# A nanobody against a CENP-V/GFA domain-containing protein

The binder covers several strands and a neighbouring proline-bearing loop on its target, a CENP-V/GFA domain-containing protein from Alphaproteobacteria. All structures and binding effects here come from computation rather than measurement.

Target sequence: MSEEVTATCLCGAVRISCGKPVGPGGYCHCEDCRKSTGSAFGVNIPFEVGEFRVISGEVGSFTKTADSGNELTRHFCSKCGSPLYGTSPQHPGRVYVKAGIIDQPSLVRPASQSWCQSKVEWSAIDPGLLSYPRGTN

Starting nanobody: EVQLVESGGGLVQPGGSLTLSCAASGFTFSSYGMAWYRQAPGKKRELVAGIDSSGTTYYMDSVKGRFTISRDNAKNSVYLQMNSLRAEDTAVYYCAAFNFRGPNPAVYWGQGTLVTVSS

Structure prediction before any mutation:
């Protein structure tokens, strides 16, 4: 029985060995997550930096500092643009992989949602999730 | 072998100043982001200030206006100027180097230097 997770971008050029999730992950409703994914929210699954490896493909990156001072670097496939993973000095041992590129969707189940004060009205999510008006700090 | 060596910690009175230094070796310093973290007894390690490879800086709210991070790529060093020190700034301060802009994120840590703010 394997708990190892892999991820693949839309075009297949980027392949990632993620390791084992270190938590269930969550939805993020903040505007940056909406813009970086082109969706109503982002969904992020945390992994250990030391177990994470981009196996193949070229990734681009974009770094933005939020008004809170929190710096986030987001990576995407240079060929197809798929959003892939992000890192922040706020959580230096973690890499956050987009749930949508995970090859084993049954191995992840996001359990919380953050930045609910920024949630778009037309998105509907399981009301039983642990909810935060802002970050989960 | 990556090494980060902090210095400049010590005992200082409230309202005083200290400058922390971190000398780095074993990697291409100019391409890495650098940051200072601190850990007070019984608390989690927290980010204090960071400076990326392009020179962009960021700070936690409680230190904005009092602390300044800077880097000198010619000397492979990062600095934290701490002014108007308060008792709550007492902690072990750690230098960290990170490569989050490359495809495989990495973080390296120094051993820490103690700062005590006490009358």
């Amino acid at each position: 029985m394997s708990e190892e997770v892999t991820a693949t971008c839309l075009c297949g050029a980027v392949r990632i060995s993620c390791g084992k999730p270190v938590g269930p992950g969550g939805y993020c409703h903040c505007e940056d997550c909406r813009k970086s994914t082109g969706s109503a929210f982002g969904v992020n699954i945390p992994f250990e930096v030391g177990e994470f490896r981009v196996i193949s493909g070229e990734v681009g990156s974009f770094t933005k500092t939020a008004d809170s001072g929190n710096e986030l670097t987001r990576h995407f496939c240079s060929k197809c643009g798929s959003p892939l993973y992000g890192t922040s000095p706020q959580h230096p041992g973690r890499v956050y992989v987009k749930a949508g590129i995970i090859d084993q969707p049954s191995l992840v189940r996001p359990a919380s949602q953050s930045w609910c004060q920024s949630k778009v009205e037309w998105s509907a999510i399981d009301p039983g999730l642990l909810s935060y008006p802002r970050g989960t700090n | 072998e990556v090494q980060l060596v902090e210095s400049g910690g010590g005992l200082v009175q409230p309202g005083g100043s200290l400058t922390l230094s971190c000398a780095a070796s074993g990697f291409t310093f100019s391409s890495y982001g650098m940051a200072w973290y601190r850990q007070a007894p019984g608390k989690k390690r927290e980010l204090v200030a960071g400076i990326d490879s392009s020179g962009t800086t960021y700070y936690m709210d409680s230190v904005k206006g009092r602390f300044t991070i800077s880097r000198d790529n010619a000397k492979n060093s990062v600095y934290l100027q701490m002014n108007s020190l308060r008792a709550e700034d007492t902690a072990v301060y750690y230098c960290a180097a990170f490569n989050f802009r490359g495809p495989n994120p990495a973080v390296y840590w120094g051993q820490g230097t103690l700062v005590t703010v006490s009358s």

Numbering runs sequentially along each chain, without an antibody scheme. The nanobody's CDR3 loop makes most contacts, including backbone hydrogen bonds to target His75 and Tyr85. Each design mutates the reference, the best nanobody so far, and is compared with it. Mutations carry forward only where stated.

## CDR3 and the target's proline loop

Is predicted binding increased, decreased or unchanged by Phe98Leu+Asn104Tyr?

Result: Greatly decreased, with no reliable pose. In the reference, Phe98 rests on target Pro89 and Asn104 hydrogen-bonds to the target's Val54 backbone. Losing either could matter.

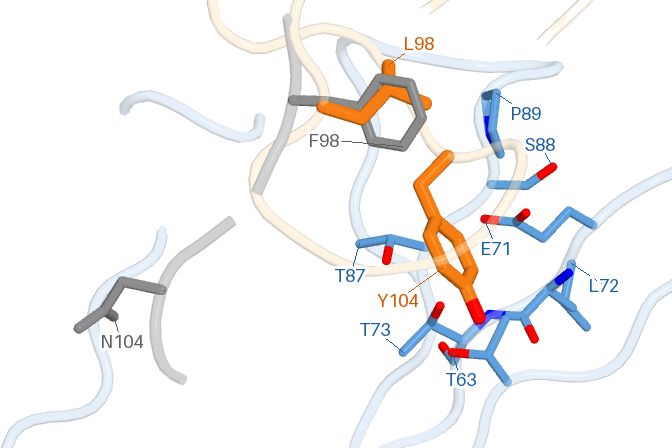
Phe98Leu+Asn104Tyr is overlaid on the reference pose, with old side chains gray, new ones orange, and target residues, including Pro89, blue. Only one of the repeated predictions is pictured each time, with dashes for its possible hydrogen bonds; the discussion ignores those that don't recur across predictions.

Can I order Phe100Leu+Pro103Met+Pro105Val without expecting to lose binding?

Result: No, predicted binding drops sharply, and placement becomes uncertain. The prolines may brace CDR3, with Pro103 bonding to target Tyr85 and Pro105 nestling against target Phe52, Thr87 and Val95.

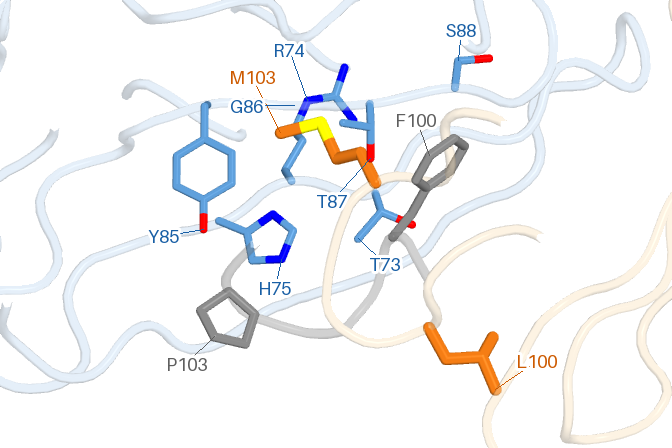
Phe100Leu+Pro103Met is overlaid on the reference pose near target His75, Tyr85 and Thr87.

What is the expected effect of Gly102Asp+Ala106Leu?

Result: Expected to diminish binding greatly. No convincing pose emerges. Gly102's backbone bonds to target His75, where a side chain may fit poorly, while Ala106 only grazes target Val49.

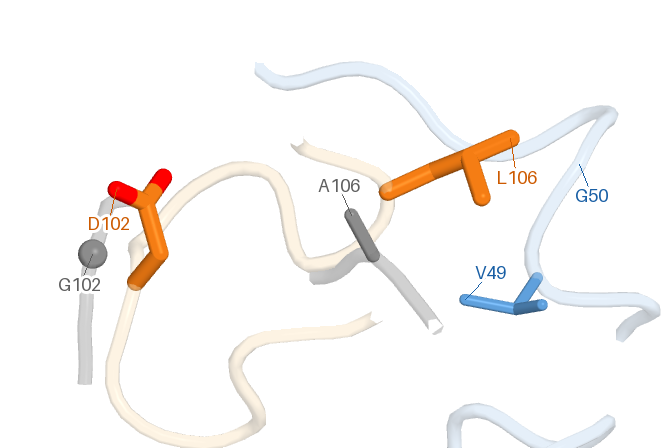
Gly102Asp+Ala106Leu appears with target Val49 and Gly50.

Does Gly33Val+Phe100Leu sacrifice predicted binding strength?

Result: No, it improves greatly, and this becomes the reference. Val33 in CDR1 reaches target Pro89, which glycine did not. Leu100 trades phenylalanine's contacts with target Ser88 and Pro89 for Pro92, and its backbone bond moves from target His75 to Thr87. The pair may fit this nonpolar loop better, although binder Tyr37 loses its hold there.

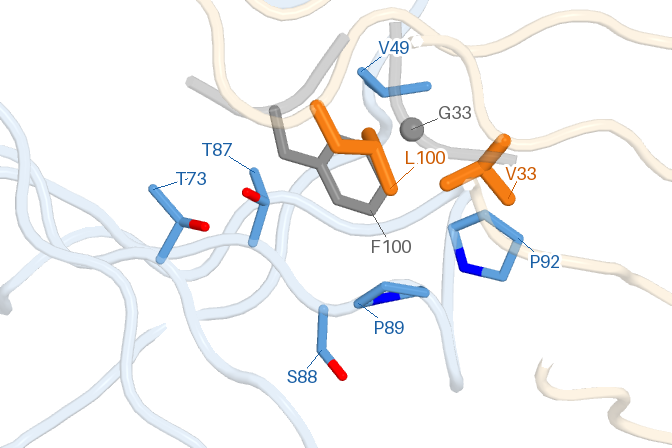
Gly33Val+Phe100Leu appears with target Thr87, Pro89 and Pro92.

Is Val33Leu+Phe98Tyr+Gly102Asn predicted to make the binder stickier?

Result: No, much less sticky. Tyr98 adds a hydrogen bond to the target's Pro92 backbone, but Leu33 shifts from target Pro89 to Pro92, and Asn102 loses the bond to target His75.

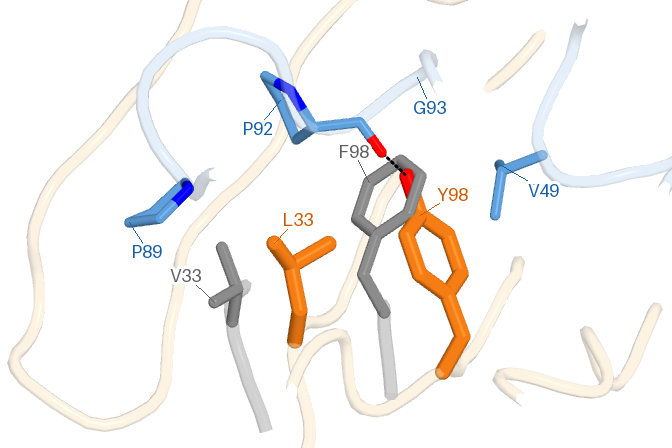
Val33Leu+Phe98Tyr appears with target Val49, Pro89 and Pro92.

## CDR3 along the target's strands

Does Thr56Arg+Arg101Lys+Pro103Arg increase predicted binding, decrease it or leave it unchanged?

Result: It increases, and all three mutations join the reference. Arg103 keeps the backbone bond to target Tyr85, lies against target Val54 and Val59, and bonds to the target's Gly57 backbone. Its long stem and polar tip plausibly suit this mixed surface. Lys101 retains the salt bridge to target Glu71 and adds contacts with Thr73 and His75. Binder Arg56 merely brushes the target.

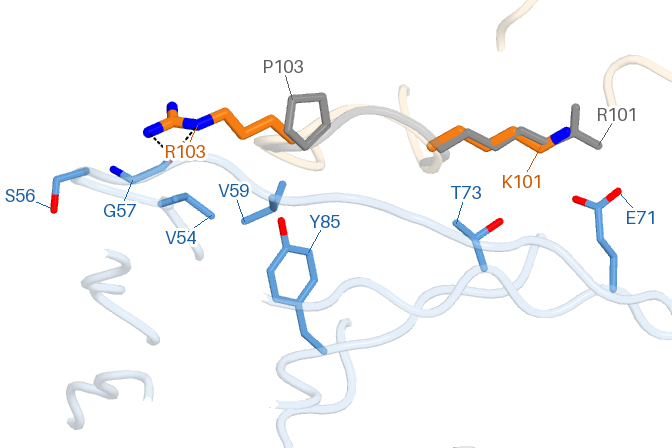
Arg101Lys+Pro103Arg appears with target Val54, Gly57, Val59 and Glu71.

Can I order Leu100Tyr+Arg103Ser and expect binding to hold?

Result: No, predicted binding falls steeply. Tyr100 adds contacts with target Pro89 and Gly93, but Ser103 seems too short to reach target Val54, Gly57 and Val59.

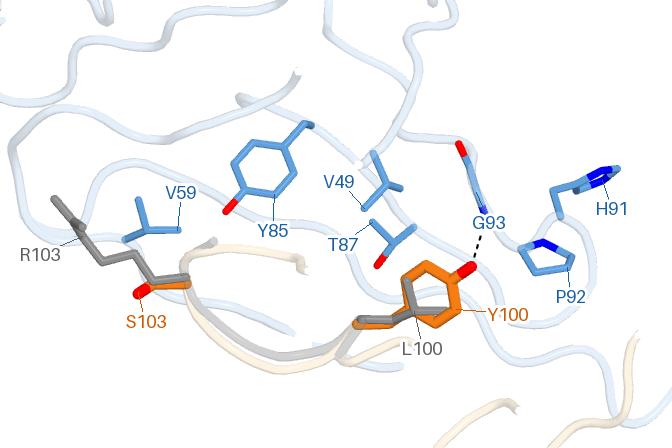
Leu100Tyr+Arg103Ser appears with target Val59, Thr87 and Gly93.

What should Arg103Ser+Val107Leu do to binding?

Result: Expected to diminish it greatly. Ser103 again keeps only its bond to target Tyr85, and Leu107 loosens contact with target Val49. The repeated loss points toward serine, without isolating it.

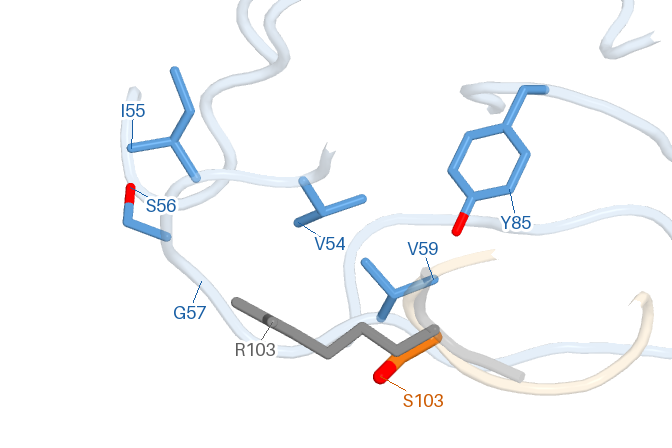
Arg103Ser appears with target Val54, Gly57 and Val59.

## CDR2 and the CDR3 flanks

Does Asp52Trp+Gly102Ile+Val107Lys sacrifice modelled strength?

Result: Yes, strength is lost. Trp52 adds contacts with target Asn70 and Gln90, and Lys107 forms a salt bridge with target Glu48. Ile102's missing bond to target His75 may outweigh both gains.

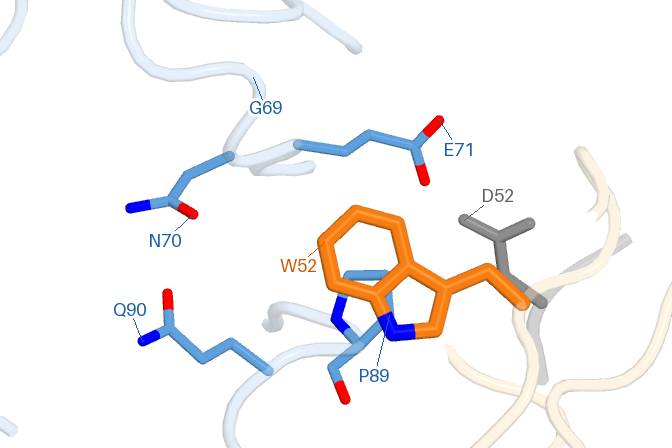
Asp52Trp appears with target Asn70, Pro89 and Gln90.

Is Leu100Phe+Lys101Thr+Asn104Arg expected to make the binder stickier?

Result: No, far less sticky, with no dependable pose. Threonine cannot replace Lys101's salt bridge to target Glu71, though changing Leu100 or Asn104 could also be responsible.

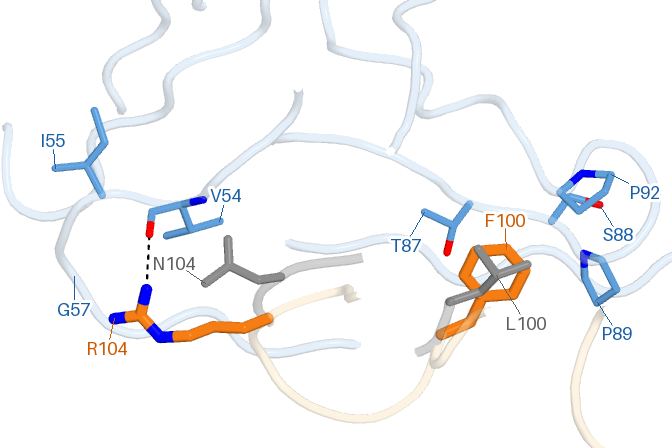
Leu100Phe+Asn104Arg appears with target Val54, Thr87 and Pro92.

Is computed binding increased, decreased or unchanged with Arg56Thr+Ala106Ser+Val107Ala?

Result: About unchanged, so the reference stays. Thr56 gives up a faint touch on target Gly69, Ser106 and Ala107 skim target Val49, and binder Tyr37 gains a bond to target Gly93. The replaced side chains seem peripheral.

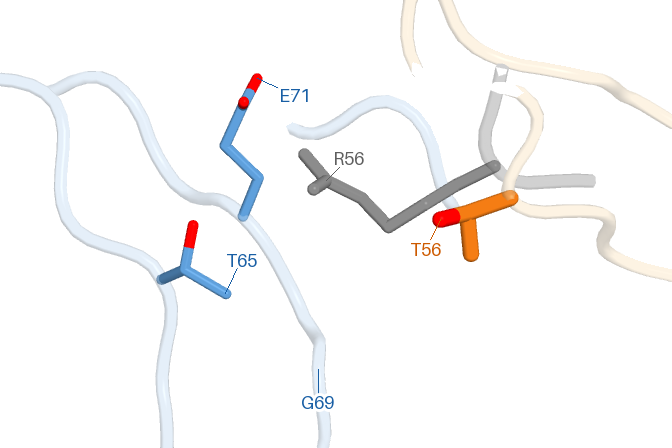
Arg56Thr appears with target Thr65, Gly69 and Glu71.

Can I order Leu100Tyr+Asn104Met+Pro105Leu without worrying about binding?

Result: No, predicted binding drops heavily, leaving the pose unresolved. Methionine lacks Asn104's hydrogen-bonding amide, and leucine may disturb Pro105's seat among target Phe52, Tyr85, Thr87 and Val95.

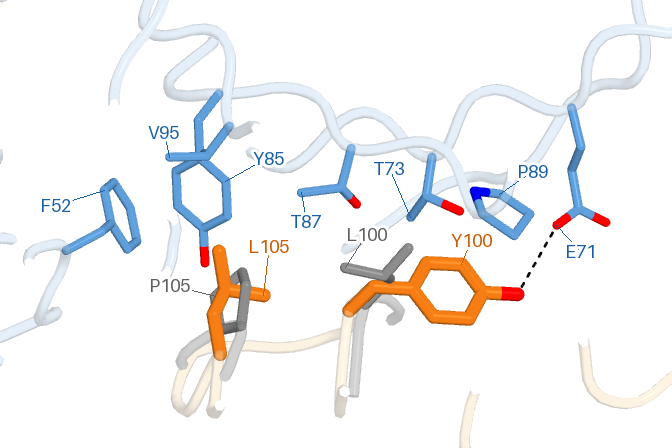
Leu100Tyr+Pro105Leu appears with target Phe52, Tyr85, Thr87 and Val95.

What effect is expected from Tyr58Leu+Gly102Thr+Arg103Phe?

Result: Expected to diminish binding. Phe103 still covers target Val54 and Val59, but its ring cannot make arginine's bond to Gly57. Thr102 loses the bond to target His75, and Leu58 leaves target Pro89.

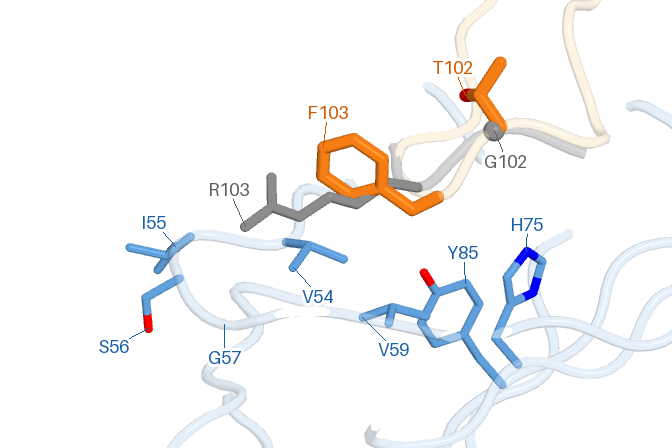
Gly102Thr+Arg103Phe appears with target Val54, Val59 and His75.

## The CDR3 tip and its surroundings

Does Arg56Ser+Arg103Ser+Asn104Arg cost predicted strength?

Result: Yes, a great deal. Arg104 preserves the bond to target Val54 but leaves target Arg53, perhaps through charge repulsion. Ser103 sheds arginine's side-chain contacts, and Gly102's bond to target His75 disappears.

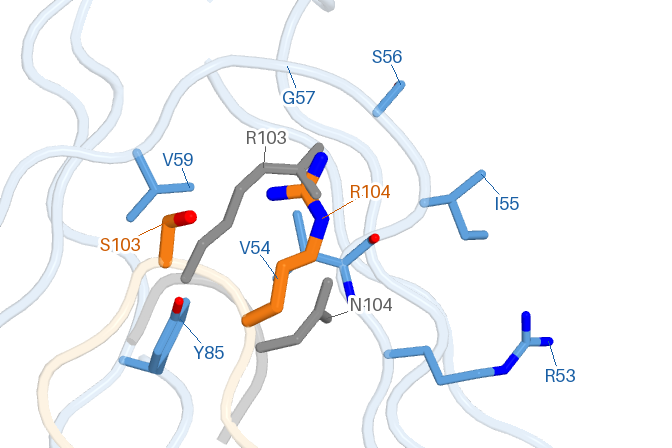
Arg103Ser+Asn104Arg appears with target Arg53, Val54 and Val59.

Is Tyr58Ser+Leu100Tyr+Arg103His predicted to be stickier?

Result: No, much less sticky. Tyr100 bonds to target Glu71 but leaves Pro92, Ser58 loses target Pro89 and Gln90, and His103 misses target Gly57. Gly102's bond to target His75 also goes, suggesting a displaced loop.

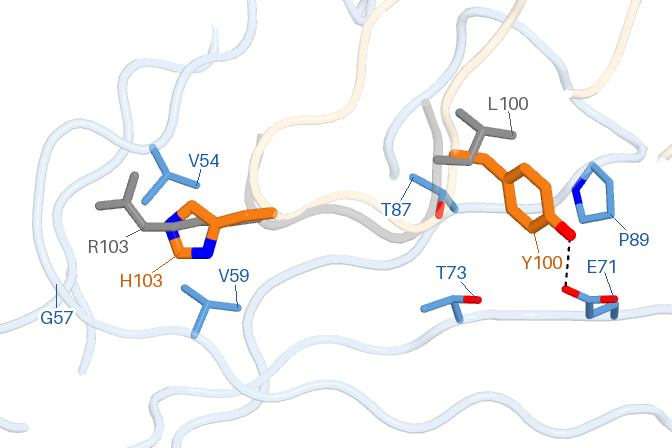
Leu100Tyr+Arg103His appears with target Val54, Gly57 and Glu71.

Does Asn104Leu+Ala106Tyr raise, lower or preserve predicted binding?

Result: It lowers it greatly. Leu104 resembles asparagine in size but loses the hydrogen bond to target Val54 and contact with target Arg53. Tyr106, like alanine, hardly meets the target, making Leu104 the likelier cause.

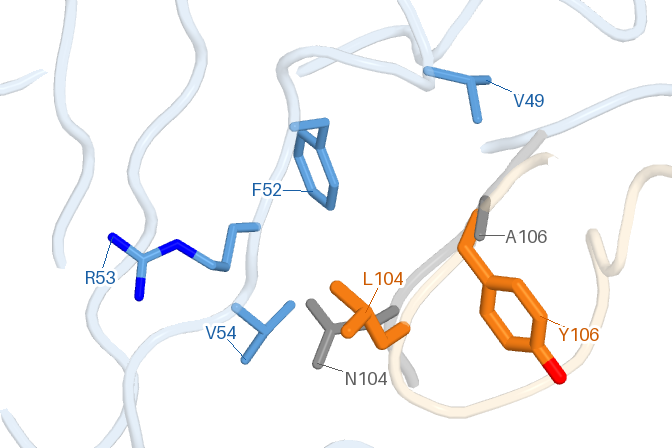
Asn104Leu+Ala106Tyr appears with target Val49, Arg53 and Val54.

Can I order Arg56Asn+Asn104Phe and expect to keep binding?

Result: No, predicted binding falls sharply. Asn56 gives up little, but Phe104 loses the bond to target Val54. Its neighbours Gly102 and Arg103 lose their bonds to target His75 and Gly57, and Arg103's new salt bridge to target Glu58 apparently cannot compensate.

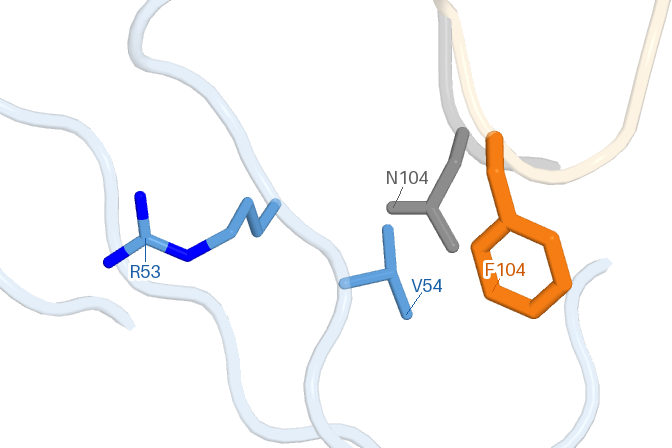
Asn104Phe appears with target Arg53 and Val54.

How is Tyr58Glu+Leu100Ser+Ala106Met expected to affect binding?

Result: Expected to diminish it greatly. There is no trustworthy pose to explain why, but polar replacements for Tyr58 and Leu100 probably cover target Pro89 and Pro92 poorly.

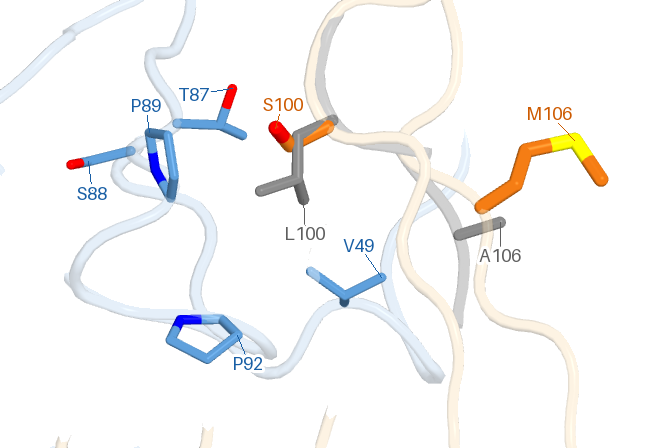
Leu100Ser+Ala106Met appears with target Val49, Thr87 and Pro92.

## The whole interface

The best design carries Gly33Val+Thr56Arg+Phe100Leu+Arg101Lys+Pro103Arg. It is predicted to bind far better than the start, with moderate confidence in its interface.

Final sequence: EVQLVESGGGLVQPGGSLTLSCAASGFTFSSYVMAWYRQAPGKKRELVAGIDSSGRTYYMDSVKGRFTISRDNAKNSVYLQMNSLRAEDTAVYYCAAFNLKGRNPAVYWGQGTLVTVSS

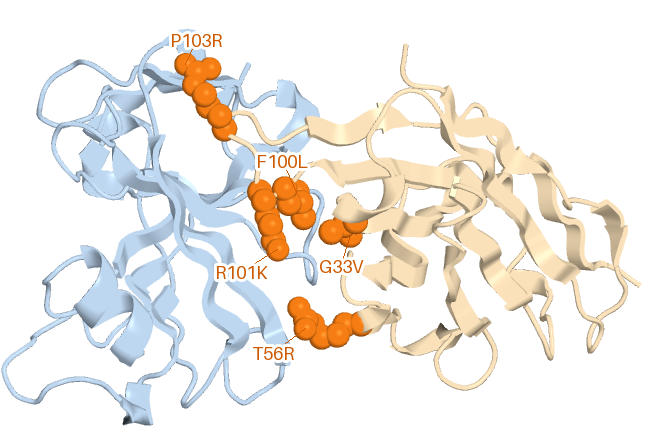
The final complex shows the target in pale blue and the binder in pale orange, with mutated side chains as orange spheres.

The predictions favor nonpolar cover for target Pro89 and Pro92, supplied by binder Val33, Tyr58, Phe98 and Leu100. Along the strands, they favor a positive residue at binder position 101 facing target Glu71, and glycine at 102 for the backbone bond to target His75. Position 103 appears to need a long side chain with a hydrogen-bonding tip, 104 a small amide facing the target's Val54 backbone, and 105 a proline against the hydrophobic patch around target Phe52. Binder positions 56, 106 and 107 seem to tolerate small residues.

The predictions disfavor any side chain tried at 102, serine at 103, hydrophobic residues or arginine at 104, and aromatic rings or serine in place of Leu100. Because mutations always come in groups, these preferences are inferences. Across the designs, extra contacts elsewhere seldom appear to repay the loss of CDR3's central hydrogen bonds.